Scientist: What surface of the target does this binder cover?

Colleague: It covers an exposed strand, a neighbouring helix and nearby loops on a Uma2 family endonuclease from Micromonosporaceae.

Scientist: Here is the target's sequence: MLDRYDAGMSSEAVGRYMPPVVTLDDLTAMMAADEHHRYEISPEGVLSIMPPPGYAHAIIATRLMVWLAQGGTPADRIAQAVGLRIPGRNGGVGGRIPDLVVWSKPQSDGVWLPVEDVLLVVEIISPGSEGVDTVTKRSEYAAAGIPQYWMIEQDQAQTVTMHHLDGGQYVVRATMPLAWVLNTRAAEHDLG

And here is the starting minibinder, 63 residues long: MLKVTIYSRYDPAFDDPDIEEEEKEKTITVYLPNIEAFFEYVFEEYNTPSFYGTILVEEVPDQ

Colleague: Every structure and binding outcome we discuss is computed, not measured.

Scientist: In the first round, is binding better after the binder replacements L2Y+V42F, or not?

Colleague: Not. It's predicted to be worse. Position 2, on the binder's first strand, meets target V21 either way. On the binder's helix, V42 only grazes target Y39, whereas phenylalanine presses against Y39 and I49. Binder Y52 also gains target M50. The larger rings may fit awkwardly, but neither replacement can be blamed alone. The start remains the incumbent, our best design so far.

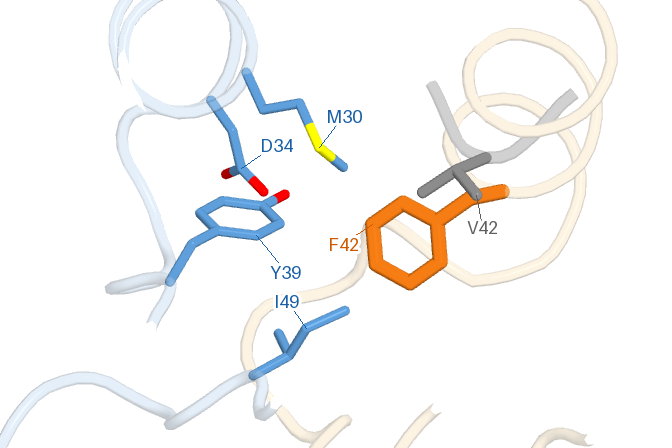
V42F is shown near target M30, D34, Y39 and I49, with the old side chain gray, the new one orange and target residues blue. Each close-up shows one of several predicted models, with close polar atoms joined by dashes; the description keeps to bonds found in a majority of the models.

Scientist: How would you rate F51M+Y52S?

Colleague: Most likely neutral, by the prediction. Both sit on the binder's third strand. Methionine keeps the backbone hydrogen bond to target H37 but loses I49, and serine still touches target P51. New contacts, binder D11 with target P51 and binder V42 with target M30, may compensate. The incumbent stays.

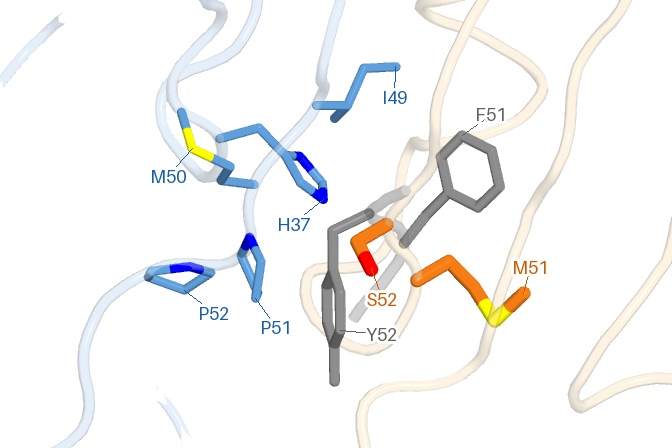
F51M+Y52S is shown with target H37, I49, M50, P51 and P52.

Scientist: Up, down or flat: how does F39K+F43H affect binding?

Colleague: Predicted binding goes far up. On the binder's helix, lysine keeps phenylalanine's contacts with target D26 and M30 and adds a salt bridge to D26. At position 43, histidine keeps target A33 but gives up M30 and D34. Binder I35 and V42 gain target D26 and M30, respectively. Polar side chains plausibly suit this acidic patch better than oily rings, though the credit can't be divided. This pair is carried forward in the new incumbent.

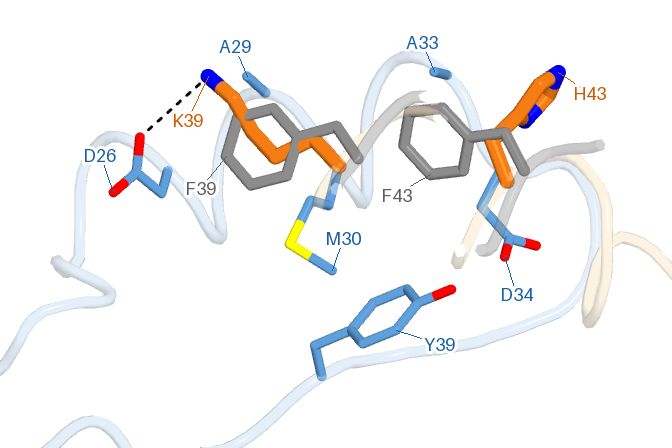
F39K+F43H is shown with target D26, M30, A33 and D34.

Scientist: Which binds more strongly, P49L or the incumbent?

Colleague: The incumbent is predicted to. Proline in this binder loop rests against target H36, while leucine only brushes H37, and binder F51 loses its backbone hydrogen bond to target H37. Proline's rigidity may hold the loop in shape for that bond.

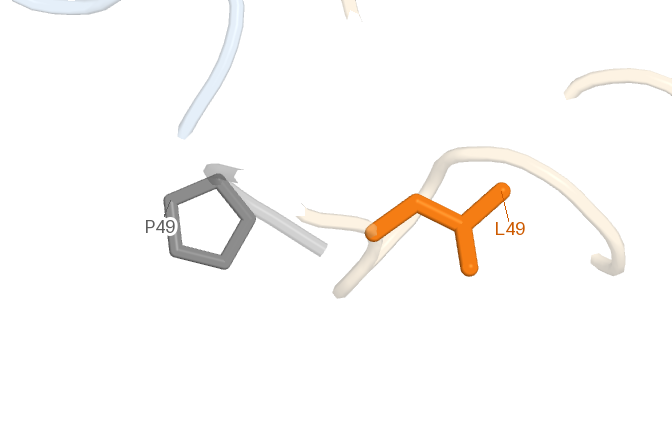
P49L is shown with the old binder laid onto the new pose.

Scientist: Is binding better after I35Y?

Colleague: No, it's predicted to be far worse. On the binder's helix, I35 nestles against target V21, V22 and D26. With tyrosine, the binder can't be placed reliably, so there are no new contacts to interpret. The ring may simply be too large for that corner.

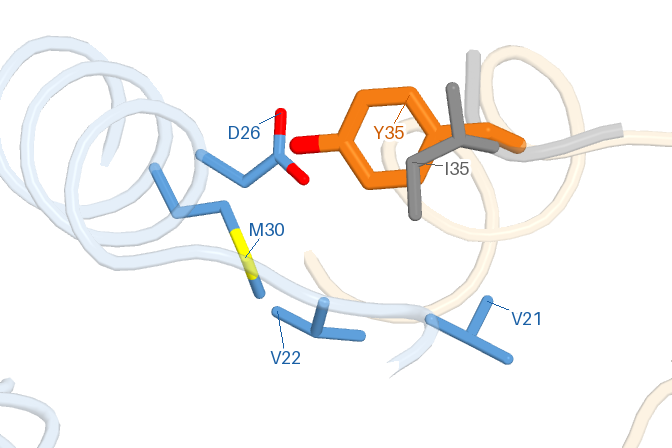
I35Y is shown with target V21, V22, D26 and M30.

Scientist: How does F38A rate?

Colleague: Harmful, most likely, as modelled. F38 reaches from the binder's helix to target V22, M30 and L47, a hydrophobic patch where alanine makes no lasting contact. Binder I35, V42 and L56 also lose target D26, Y39 and V46, respectively. The ring seems to fill that patch and seat its neighbours.

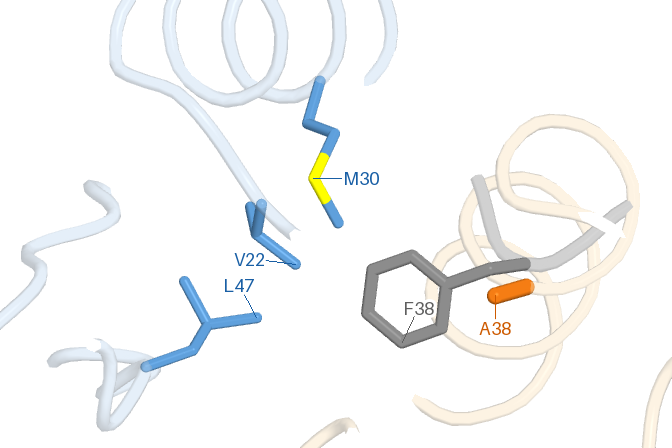
F38A is shown with target V22, M30 and L47.

Scientist: Up, down or flat for I55R?

Colleague: Down, in the prediction. This third-strand position keeps its backbone pairing and contact with target L47, but loses I49. The binder shifts: its Y46 gains a hydrogen bond to target D34, while its helix loses contacts at target M30, Y39 and A33. A long, charged side chain probably sits poorly on this hydrophobic surface.

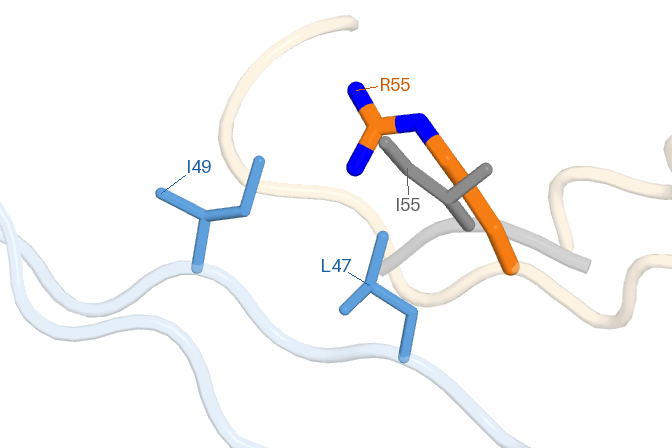
I55R is shown with target L47 and I49.

Scientist: Rank G53I+I55E against the incumbent.

Colleague: The incumbent has the stronger computed binding. Both strand positions keep their backbone bonds, 53 to target I49 and 55 to target L47. The new isoleucine leans on target I49, but glutamate loses that contact. Despite gains around target M50 and P51, binder P49 leaves target H36 and binder F51 loses its bond to H37. Charge at 55 may again be the trouble, though this round doesn't isolate it.

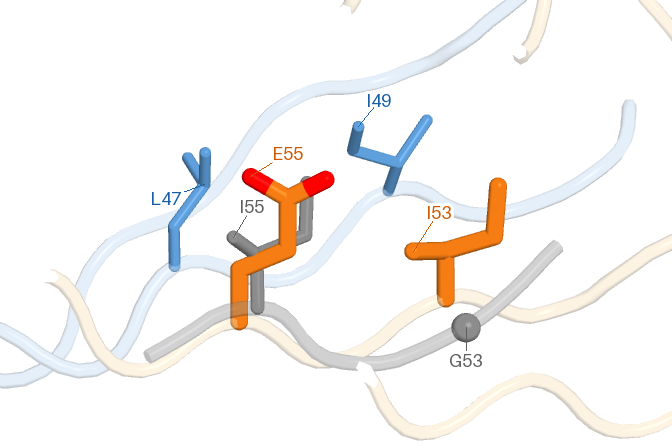
G53I+I55E is shown with target L47 and I49.

Scientist: Does V42I make binding better, or not?

Colleague: Not better; it's predicted to be about unchanged. Both side chains reach from the binder's helix to target M30 and Y39. There appears to be room for an extra carbon but no reward for it, so valine stays.

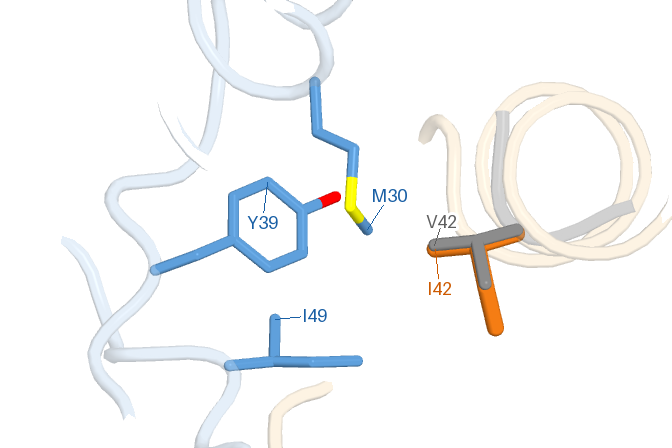
V42I is shown with target M30, Y39 and I49.

Scientist: What's your rating of R9K?

Colleague: Its expected effect is neutral. Arginine, on the binder's first strand, only skims target G128, and lysine finds no consistent partner. Binder F14 picks up target P52, but exchanging positive side chains at the fringe seems to matter little. Arginine stays.

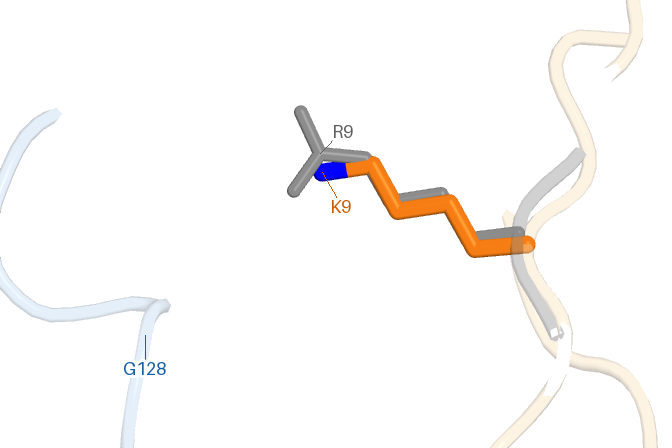
R9K is shown with target G128.

Scientist: Does T48R send binding up, down or leave it flat?

Colleague: Up, by the prediction. This binder loop position keeps its backbone hydrogen bond to target H37. Binder F14 and F51 gain target P52 and I49, while binder V42 and L56 lose target Y39 and V46. Arginine itself adds no contact, so the cause is unclear. T48R joins F39K+F43H in the incumbent.

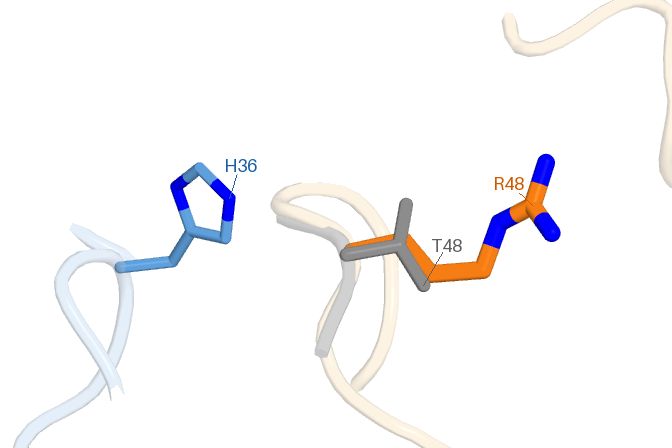
T48R is shown with target H36.

Scientist: Which is stronger, V42Y+T54M or that incumbent?

Colleague: The incumbent, by a wide predicted margin. Binder V42 rests on target M30, whereas tyrosine touches I49 and hydrogen-bonds to D34, H37 and Y39. On the third strand, T54 hardly meets target V46, L47 and S48, while methionine reaches M50 and V132. But the binder moves, its F38 leaves target M30, and its K39 loses the salt bridge to D26. The new contacts apparently cost more valuable ones, though either replacement could be responsible.

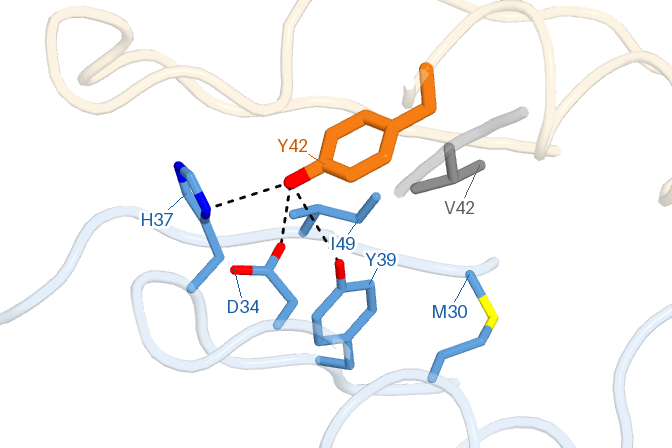
V42Y is shown with target M30, D34, H37, Y39 and I49.

Scientist: Is binding better after Y46S+E59V?

Colleague: No, it's computed to be far worse. On the binder's helix, serine trades tyrosine's faint contact with target H37 for a hydrogen bond to D34. Position 59, on the third strand, just grazes target V21 either way. Binder V42 regains target Y39, but binder R48 loses its backbone bond to H37, and binder P49 loses H36. That loosened loop may explain the drop.

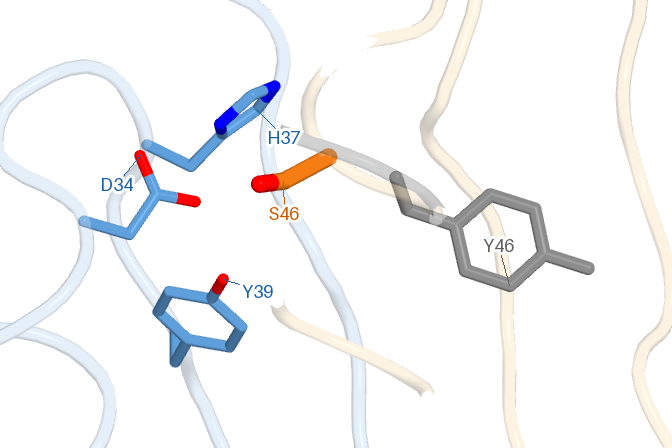
Y46S is shown with target D34, H37 and Y39.

Scientist: How would you rate Y46L alone?

Colleague: Very harmful, most likely, on the prediction. Leucine keeps the glancing contact with target H37 and adds an equally faint one with I49. Binder D11 and V42 even gain target P51 and Y39, so the contacts don't explain the result. Since both variants lacking Y46 fare badly, tyrosine may support the binder's own shape.

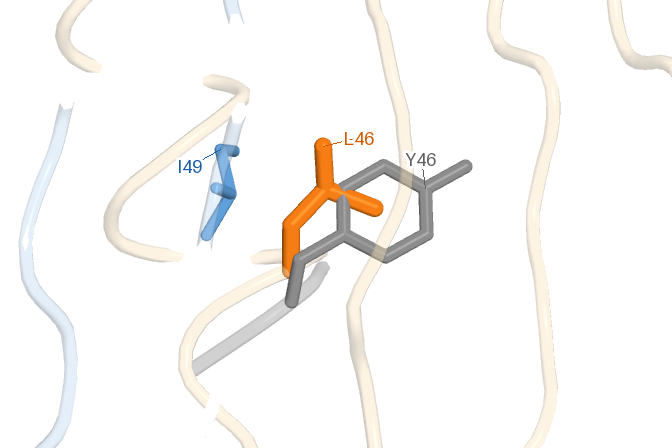
Y46L is shown with target I49.

Scientist: Up, down or flat with F14Y?

Colleague: Flat, as modelled. Phenylalanine in this binder loop lies against target P52, and tyrosine touches it more lightly. That contact comes and goes between variants, so it probably contributes little. Phenylalanine stays.

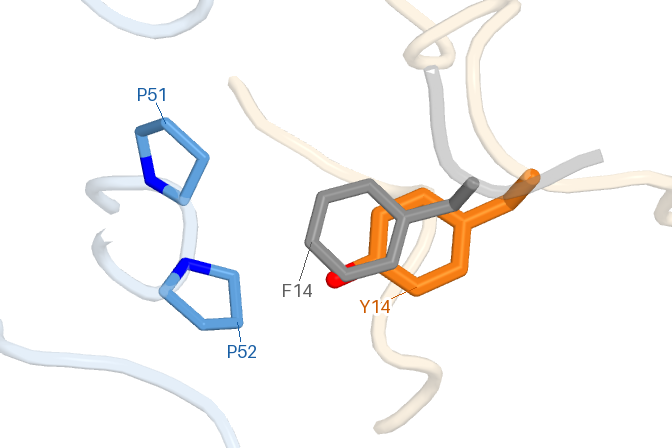
F14Y is shown with target P51 and P52.

Scientist: How does K39W rank against the incumbent?

Colleague: The incumbent is predicted to bind far more strongly. Tryptophan spreads from the binder's helix over target V22, D26, M30, Y39 and L47, but forfeits lysine's salt bridge, and binder H43 loses target A33. Lysine offers a charge for D26 and a carbon chain for M30, which seems to suit this spot better than a broad ring.

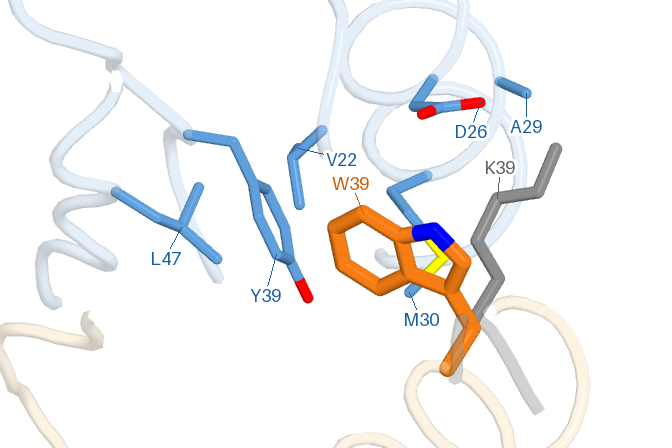
K39W is shown with target V22, D26, M30, Y39 and L47.

Scientist: Which design is best overall?

Colleague: The one carrying F39K+F43H+T48R. It is predicted to bind far better than the start, with a confidently modelled interface. Its sequence is: MLKVTIYSRYDPAFDDPDIEEEEKEKTITVYLPNIEAFKEYVHEEYNRPSFYGTILVEEVPDQ

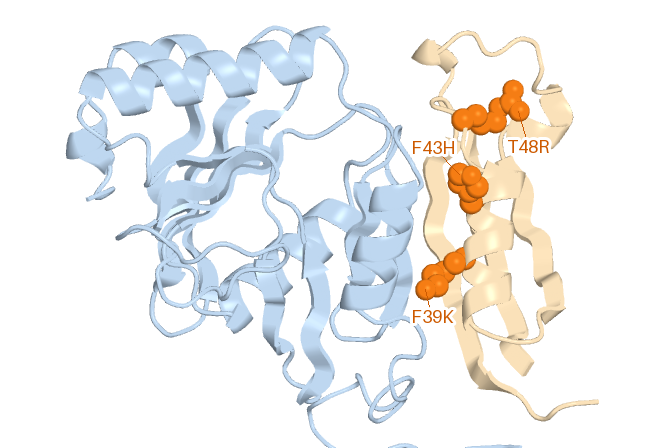
The whole final complex is shown with the target pale blue, the binder pale orange and side chains that differ from the start as orange spheres.

Scientist: So what does this target want from a binder?

Colleague: The predictions favor a binder strand paired with the target's, G53 to target I49 and I55 to target L47, with a hydrophobic side chain at 55. On the binder's helix, they favor isoleucine over tyrosine at 35, a hydrophobic ring at 38 against target V22, M30 and L47, and a compact valine or isoleucine at 42. Facing the target's helix, they prefer lysine at 39 for D26 together with histidine at 43, which in the final model hydrogen-bonds to the backbone of target A33.

Near target H36 and H37, they favor tyrosine at binder position 46, arginine at 48 and proline at 49, with the backbone bonds from 48 and 51 intact. Binder positions 9 and 14 tolerate the conservative replacements tried.

They argue against charge at 55, shrinking 38, and bulky rings at 35, 39 and probably 42. Extra contact doesn't improve predicted binding in the variants that give up the salt bridge to D26 or a backbone bond to H37.